Researcher: The target is the UPF0250 protein MCA0107 from Methylococcus.

Target sequence: MSLDALLEFPCEFPIKVFGPAEGDFAASVEAAVRLAAPELEELGVAVRASGGGRFVAVTVTFIASSQAQIEAIYQRIGTLPGVLMVL

Starting nanobody, numbered sequentially along the chain: QVQLQESGGGLVQAGGSLRLTCALSERISSRWILGWFRQPPGKEREFVASLTSFGDLTHYTDSVKGRFTISRDNAENTLYLQMNSLKTEDTAVYYCAASDRFTISDLDDFDYWGQGTQVTVSS

Backbone model:
Amino acid sequence: MSLDALLEFPCEFPIKVFGPAEGDFAASVEAAVRLAAPELEELGVAVRASGGGRFVAVTVTFIASSQAQIEAIYQRIGTLPGVLMVL
Amino acid sequence: QVQLQESGGGLVQAGGSLRLTCALSERISSRWILGWFRQPPGKEREFVASLTSFGDLTHYTDSVKGRFTISRDNAENTLYLQMNSLKTEDTAVYYCAASDRFTISDLDDFDYWGQGTQVTVSS
């Protein structure tokens, strides 16, 4: 089943990324999204502590235009150092 | 209630391959995430790989990238982990897991877990 069969574009789409609590991980996630989808105008970024403070959960929210856009974003985020899980 | 059962574990030589299978008792909605975790001897359970049920988007822990492949078969309600180029460090009990991805608050906060299958990699 493809994303196109389940989603009507454009749609608001959240991605949650778990990674290291130290450094500029949230900024790295935002930069990865901007590189993968430079056409985005708005990007919501929220950060929460995870794993007893060892990790953070970074939620990025954007208006997705296609399945290919979502896949590009997931792929780029997955290349960041220290990424533990992408939802 | 979703029940998960792993199979396919065993003893394998370093450099070898093994395919793990996880049978799910029912179909999971498109917002669920499926995953594999492992517990090496004397260590805490750690994340290995995940697969979204929408679009089959995957993520792997760094130590298995390029060697392991997570996949699924919707017709059989089955999740797979293909493990190639196995190393002694891959020795662990492997667990499959499933959860609604929007309710996960922490890395190992999945709703449903299998019983585990032992993988032992000998040199």
């Amino acid at each position: 089943m493809s994303l196109d069969a389940l989603l009507e574009f454009p749609c608001e789409f959240p991605i949650k990324v778990f990674g290291p609590a130290e450094g500029d991980f949230a900024a790295s996630v935002e930069a990865a999204v901007r590189l993968a989808a430079p056409e985005l105008e708005e990007l919501g970024v929220a950060v929460r502590a995870s794993g007893g403070g060892r990790f953070v959960a970074v939620t990025v929210t954007f208006i997705a235009s296609s399945q290919a856009q979502i896949e590009a974003i997931y792929q780029r985020i997955g290349t960041l150092p220290g990424v533990l899980m992408v939802l | 209630q979703v029940q998960l059962q792993e199979s396919g574990g065993g003893l394998v030589q370093a450099g070898g391959s093994l395919r793990l299978t996880c049978a799910l008792s029912e179909r999971i909605s498109s917002r669920w995430i499926l995953g594999w975790f492992r517990q090496p001897p004397g260590k805490e359970r750690e994340f290995v790989a995940s697969l979204t049920s929408f679009g089959d988007l995957t993520h792997y822990t760094d130590s298995v990238k390029g060697r392991f492949t997570i996949s699924r078969d919707n017709a059989e309600n089955t999740l797979y982990l293909q493990m190639n180029s196995l190393k002694t460090e891959d020795t662990a009990v492997y667990y499959c897991a499933a959860s609604d991805r929007f309710t996960i608050s922490d890395l190992d906060d999945f709703d449903y877990w299998g019983q585990g299958t032992q993988v032992t990699v000998s040199s």

All structures and outcomes here are computed, with no measured affinities behind them.

What does T52I in the binder's CDR2 do?

Modeller: It is predicted to be tolerated, with no clear gain. Thr52 only grazes the target's Tyr74, whereas the larger, nonpolar isoleucine rests against both Tyr74 and Leu87. That extra contact brings no evident benefit, so the starting design remains the current lead.

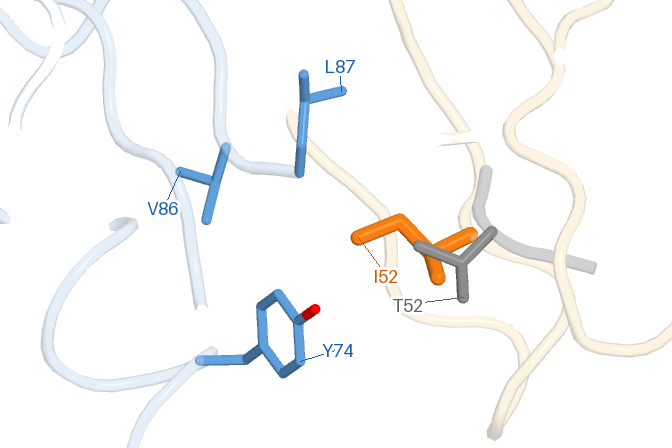
T52I near target Tyr74, Val86 and Leu87, with the old side chain gray, the new one orange and target residues blue. These views use one predicted model apiece and draw its polar contacts as dashes; the text follows the consensus of the predictions, so the two can differ.

Researcher: And L57R, also in CDR2?

Modeller: This variant underperforms in silico and is dropped. Leu57 lies against the target's Glu71 and helical Tyr74. With arginine, the complex cannot be placed reliably, so I can only suggest that a long, charged side chain suits this spot less well than leucine.

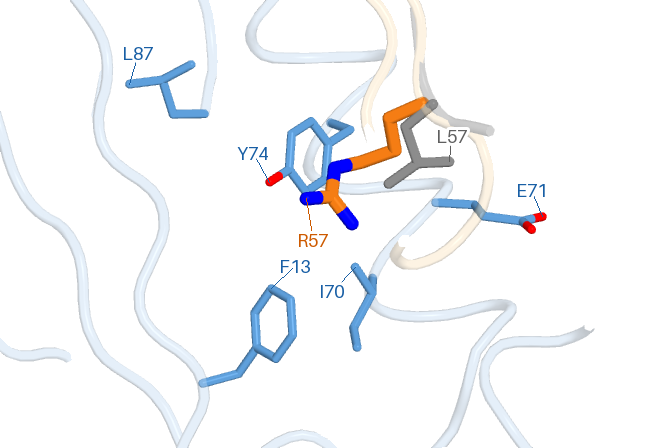
L57R laid onto the earlier design's pose, near target Phe13, Ile70, Glu71, Tyr74 and Leu87.

Researcher: What about S30R/T52N/F102R, one mutation in each CDR?

Modeller: The modelled interface improves greatly, making this the current lead. Ser30 only brushes the target's Leu6, while Arg30 meets Asp4 and hydrogen-bonds to it through its own backbone. Asn52 bonds to the backbone of target Val86, and position 102 trades target Pro14 for Met1. The binder's Ser50 also gains a bond to the backbone of target Leu84. Satisfying that strand's polar groups may help, but no single mutation can take the credit.

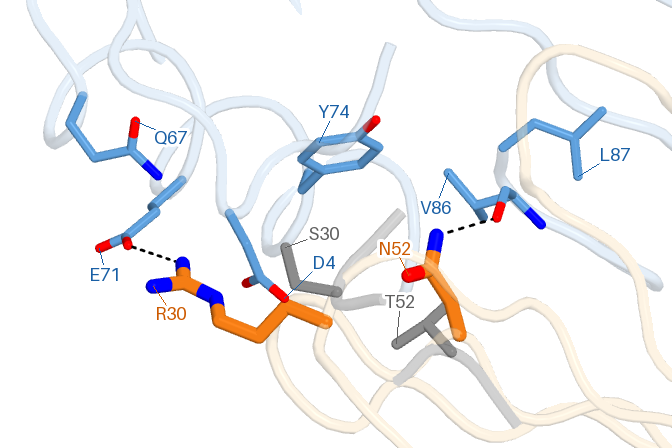
S30R/T52N, with the old binder laid onto the new pose, near target Asp4, Gln67, Glu71, Tyr74, Val86 and Leu87.

Researcher: How does S53N/S99T, in CDR2 and CDR3, compare?

Modeller: Predicted affinity rises, and both mutations join the current lead. Neither position touches the target steadily before or after, so any effect is probably indirect. Elsewhere, the binder's Arg31 gains a salt bridge and a backbone hydrogen bond with target Asp4, while its Arg101 lets go of target Tyr74 and Leu87.

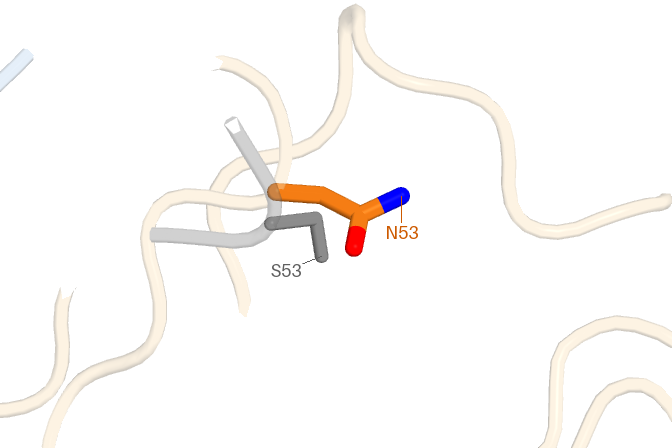
S53N, with no target residue close enough to be drawn.

Researcher: What happens with L57Q/D106N, in CDR2 and CDR3?

Modeller: It is a far poorer predicted binder, so neither is kept. Leu57 nestles against target Tyr74, Gln75 and Val86; polar glutamine retains only Tyr74, adding a bond to its backbone. Asn106 keeps aspartate's hydrogen bond to target Ser50 but loses the one to Gly51. The binder's Arg31 also releases target Asp4. Lost nonpolar contact at 57 would fit the L57R result, though this pair doesn't isolate it.

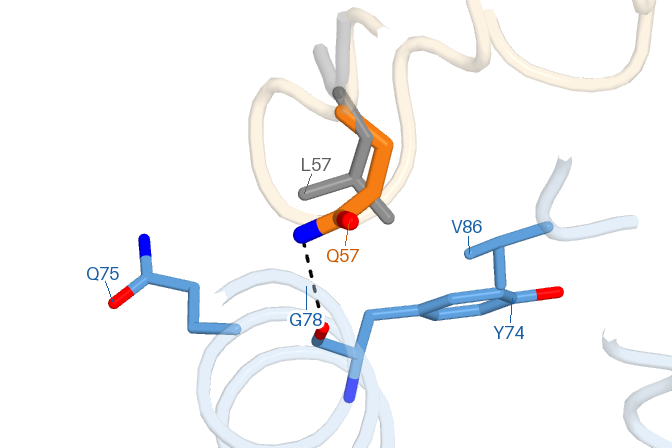
L57Q near target Tyr74, Gln75, Gly78 and Val86.

Researcher: And G55A in CDR2?

Modeller: That is predicted to be advantageous, and it enters the current lead. Alanine preserves glycine's backbone hydrogen bond to target Gln75 and adds contact with Tyr74. Its methyl group probably fills a small space beside the helix, outweighing the contact that the binder's Phe54 loses with target Ile70.

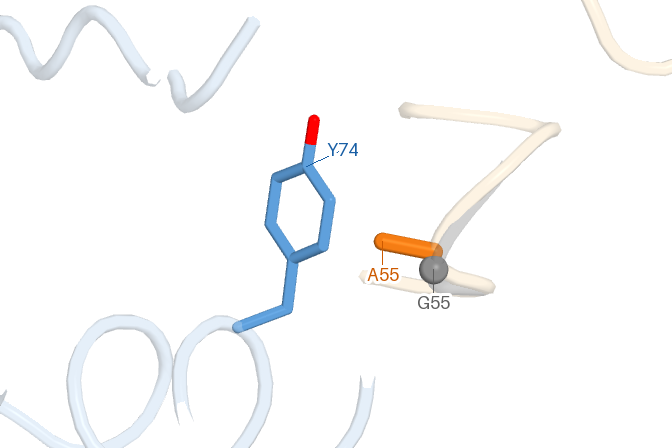
G55A beside target Tyr74.

Researcher: What does R31N do in CDR1?

Modeller: Predicted affinity falls, so Arg31 stays. Arginine holds the target's loop residue Asp4 through close contact, a salt bridge and a backbone hydrogen bond, while the shorter, neutral asparagine hardly reaches it. The binder's Ser29 loses its bond to Asp4 too. The charge pair seems to help anchor CDR1.

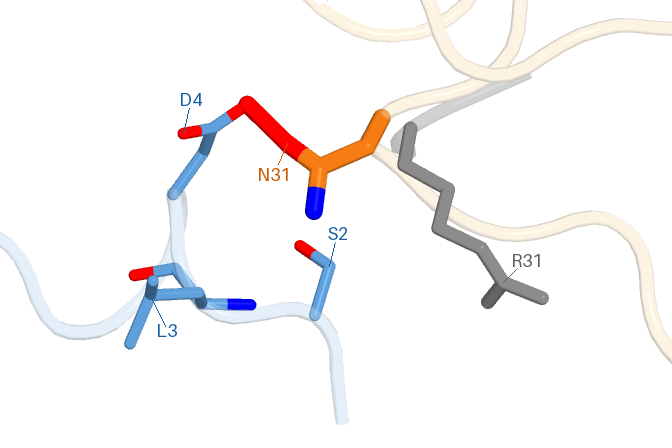
R31N near target Ser2, Leu3 and Asp4.

Researcher: How about S105K/D106W in CDR3?

Modeller: The variant performs about as well in silico, and the current lead stands. Lys105 keeps serine's bond to target Ser50, which uses the binder's backbone and so needs no particular side chain. Trp106 gives up aspartate's bonds to target Ser50 and Gly51 and only skims Phe18 and Ser50. Those bonds appear dispensable, at least alongside Lys105.

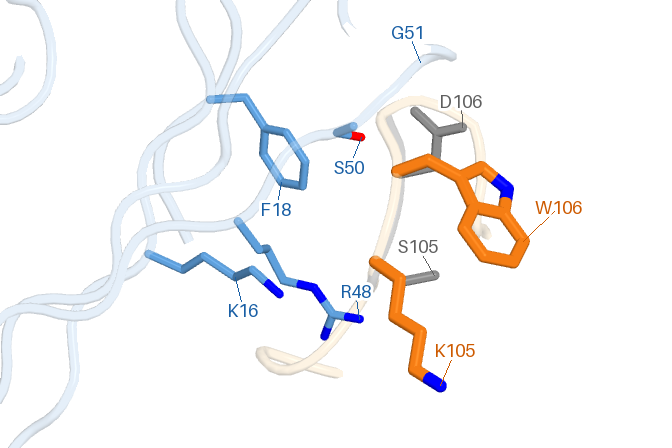
S105K/D106W near target Lys16, Phe18, Arg48, Ser50 and Gly51.

Researcher: And I104L, in the same loop?

Modeller: Predicted affinity holds steady, and the mutation is not adopted. Like isoleucine, leucine sits against the target's strand residues Phe18 and Leu87 and bonds through its backbone to Lys16. The binder's Ser105 loses its bond to target Ser50, but either branched, nonpolar shape seems to fit.

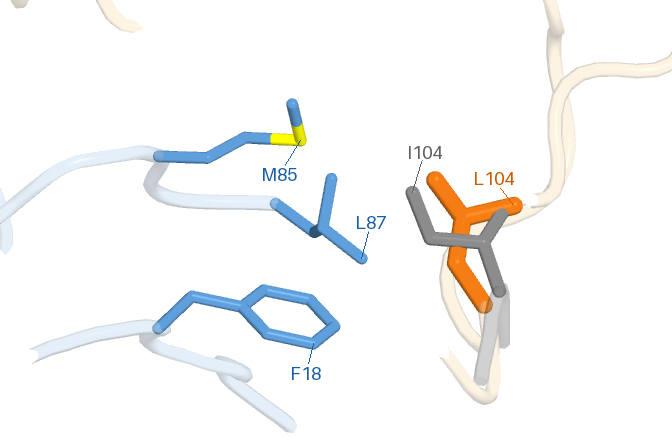
I104L near target Phe18, Met85 and Leu87.

Researcher: What about reversing a CDR1 charge with R30D?

Modeller: It is predicted to be tolerated, leaving the current lead unchanged. Arg30's backbone bond to target Asp4 disappears, as does Arg31's, and Asp30 only brushes target Leu3 and Asp4. The Arg31 salt bridge survives, which suggests that the important charge is at 31 rather than 30.

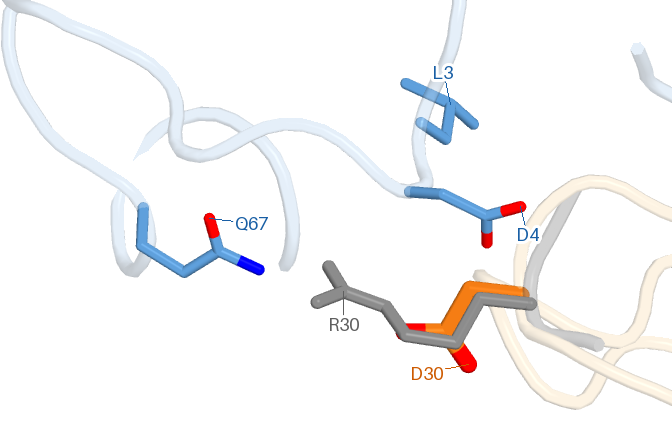
R30D near target Leu3, Asp4 and Gln67.

Researcher: How does I104S fare in CDR3?

Modeller: The modelled interface deteriorates sharply, so Ile104 stays. Serine keeps the backbone bond to target Lys16 but loses Phe18 and Leu87. CDR1 also loses backbone bonds to target Asp4, and new contacts from the binder's Arg101 don't compensate. Since leucine is tolerated, nonpolar bulk is probably what this position needs.

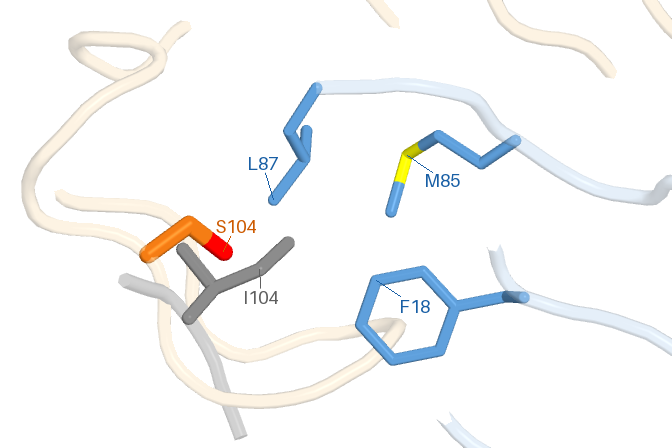
I104S near target Phe18, Met85 and Leu87.

Researcher: What of R30S/R102F/D109E, across CDR1 and CDR3?

Modeller: It underperforms badly in silico and is set aside. In the current lead, Arg102 lies along target Leu3 and Leu87 and hydrogen-bonds to Tyr74; phenylalanine makes no lasting contact. Ser30 loses the bond to target Asp4, and position 109 has no steady contact either way. Given that R30D is tolerated, I suspect position 102, although the mutations aren't separated.

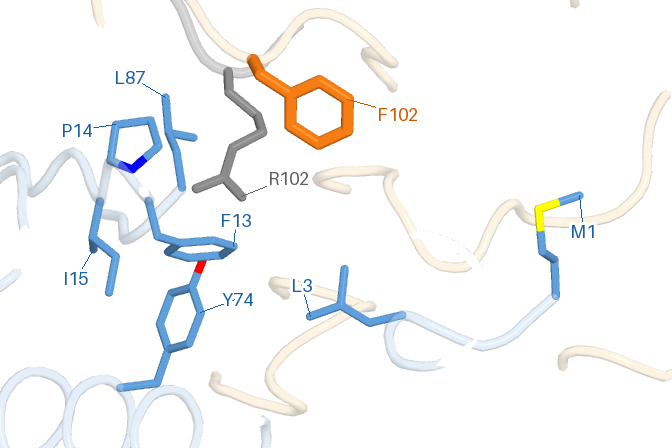
R102F near target Met1, Leu3, Phe13, Pro14, Ile15, Tyr74 and Leu87.

Researcher: And R31T/F54D/I104L, spanning the three CDRs?

Modeller: This is a poorer predicted binder and goes no further. Thr31 loses the salt bridge to target Asp4. Phe54's ring sits among target Leu3, Phe13 and Tyr74, a largely nonpolar patch that charged Asp54 fails to engage. Leu104 keeps target Lys16 and Leu87 but loses Phe18. Because I104L alone is tolerated, the other two mutations are likelier causes.

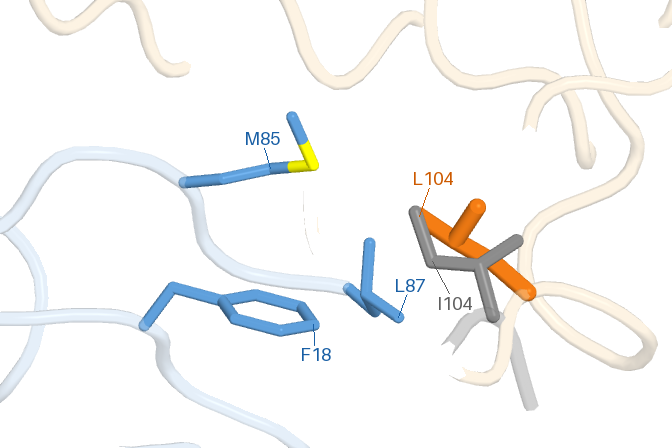
I104L near target Phe18, Met85 and Leu87.

Researcher: What does R102V/L107P/F110L do to CDR3?

Modeller: The combination is predicted to be damaging, and none of it is kept. Val102 retains target Leu87 but loses Leu3 and the Tyr74 bond. Pro107 still meets target Phe18 and Phe55 but, unlike leucine, misses Leu84 and Met85. Leu110 scarcely reaches target Met85, which phenylalanine contacts. Each side chain shrinks, so thinner coverage of the strands is a plausible shared cause.

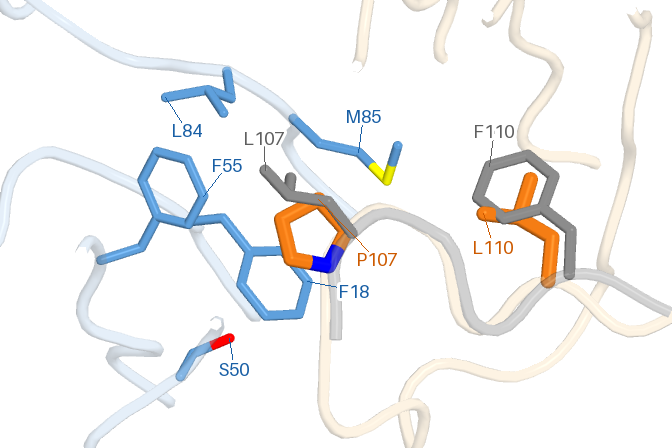
L107P/F110L near target Phe18, Ser50, Phe55, Leu84 and Met85.

Researcher: How about R30L/R31Y/N52S, in CDR1 and CDR2?

Modeller: Predicted affinity falls steeply, so the current lead stays. Both arginines' links to target Asp4 vanish: Leu30 merely grazes Met1, and Tyr31 finds no steady partner. Ser52 preserves asparagine's bond to the backbone of target Val86. That points toward CDR1, although the binder's Phe47 and Ala55 also lose their links to target Met85 and Gln75, respectively.

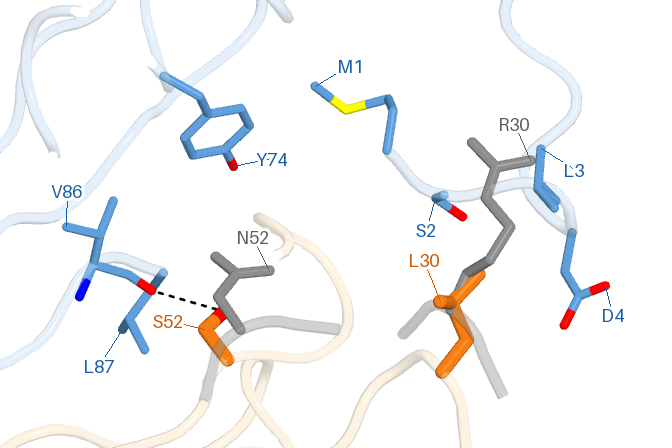
R30L/N52S near target Met1, Ser2, Leu3, Asp4, Tyr74, Val86 and Leu87.

Researcher: And R30S/R31I/R102E, in CDR1 and CDR3?

Modeller: The modelled interface deteriorates, and the variant is dropped. Ser30 and Ile31 no longer hold target Asp4, while Glu102 loses arginine's contacts with target Leu3, Tyr74 and Leu87. The result fits a preference for arginine at 31 and 102, without showing how much each contributes.

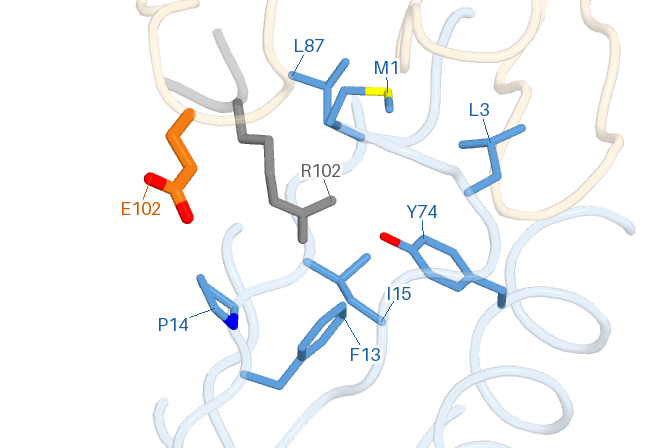
R102E near target Met1, Leu3, Phe13, Pro14, Ile15, Tyr74 and Leu87.

Researcher: What happens with A55I/D106I, in CDR2 and CDR3?

Modeller: It underperforms in silico and is not carried forward. Ile55 keeps target Tyr74 and adds Glu71, but loses alanine's backbone bond to Gln75. Ile106 forfeits aspartate's bonds to target Ser50 and Gly51. Since S105K/D106W gives those up without evident cost, excess bulk at 55 may be responsible, though that is an inference.

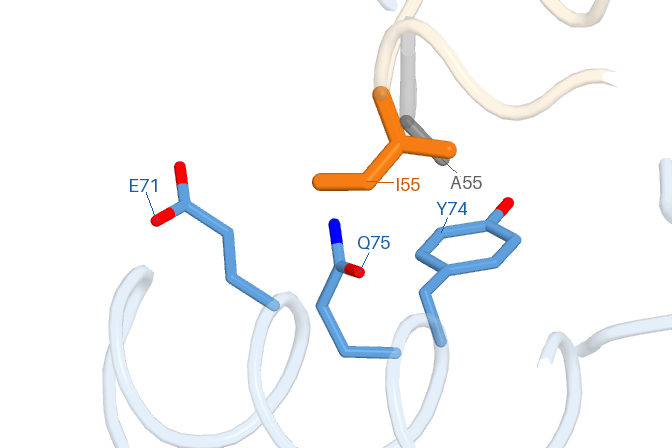
A55I near target Glu71, Tyr74 and Gln75.

Researcher: Which design is best overall?

Modeller: The current lead, carrying S30R/T52N/S53N/G55A/S99T/F102R. It is a far better predicted binder than the start, with a confidently modelled interface.

Final sequence: QVQLQESGGGLVQAGGSLRLTCALSERISRRWILGWFRQPPGKEREFVASLNNFADLTHYTDSVKGRFTISRDNAENTLYLQMNSLKTEDTAVYYCAATDRRTISDLDDFDYWGQGTQVTVSS

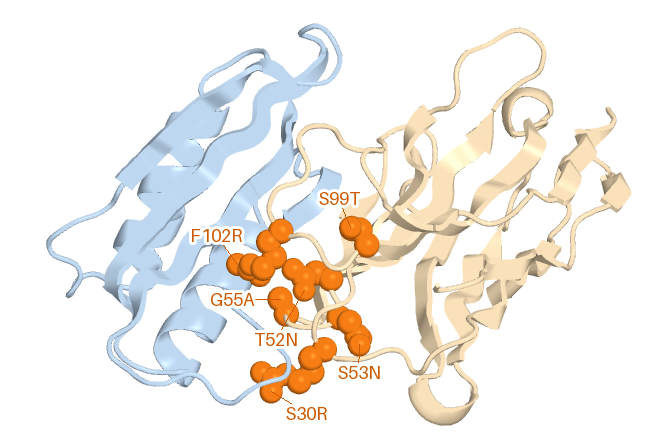
The whole final complex, with the target pale blue, the binder pale orange and side chains that differ from the start as orange spheres.

Researcher: So what does this target want from a binder?

Modeller: The predictions favor nonpolar cover over the target's strands, especially Phe18 and Leu84 through Leu87. That means isoleucine or leucine at binder position 104, supported by Leu107, Phe110 and framework Phe47. Around the target's helical Tyr74, they favor alanine at 55 and leucine at 57, and probably Phe54's ring.

Among polar contacts, the clearest preference is for Arg31 opposite target Asp4. The binder's Arg102, reaching target Tyr74, and Asn52, bonding to the target's Val86 backbone, also look useful, though neither mutation is isolated. Binder positions 30, 105 and 106 seem more forgiving.

The predictions argue against a small polar residue at 104, losing the positive charge at 31, and arginine at 57. On evidence from combined mutations only, they also discourage glutamine at 57, aspartate at 54, bulk at 55, and replacing Arg102, Leu107 or Phe110.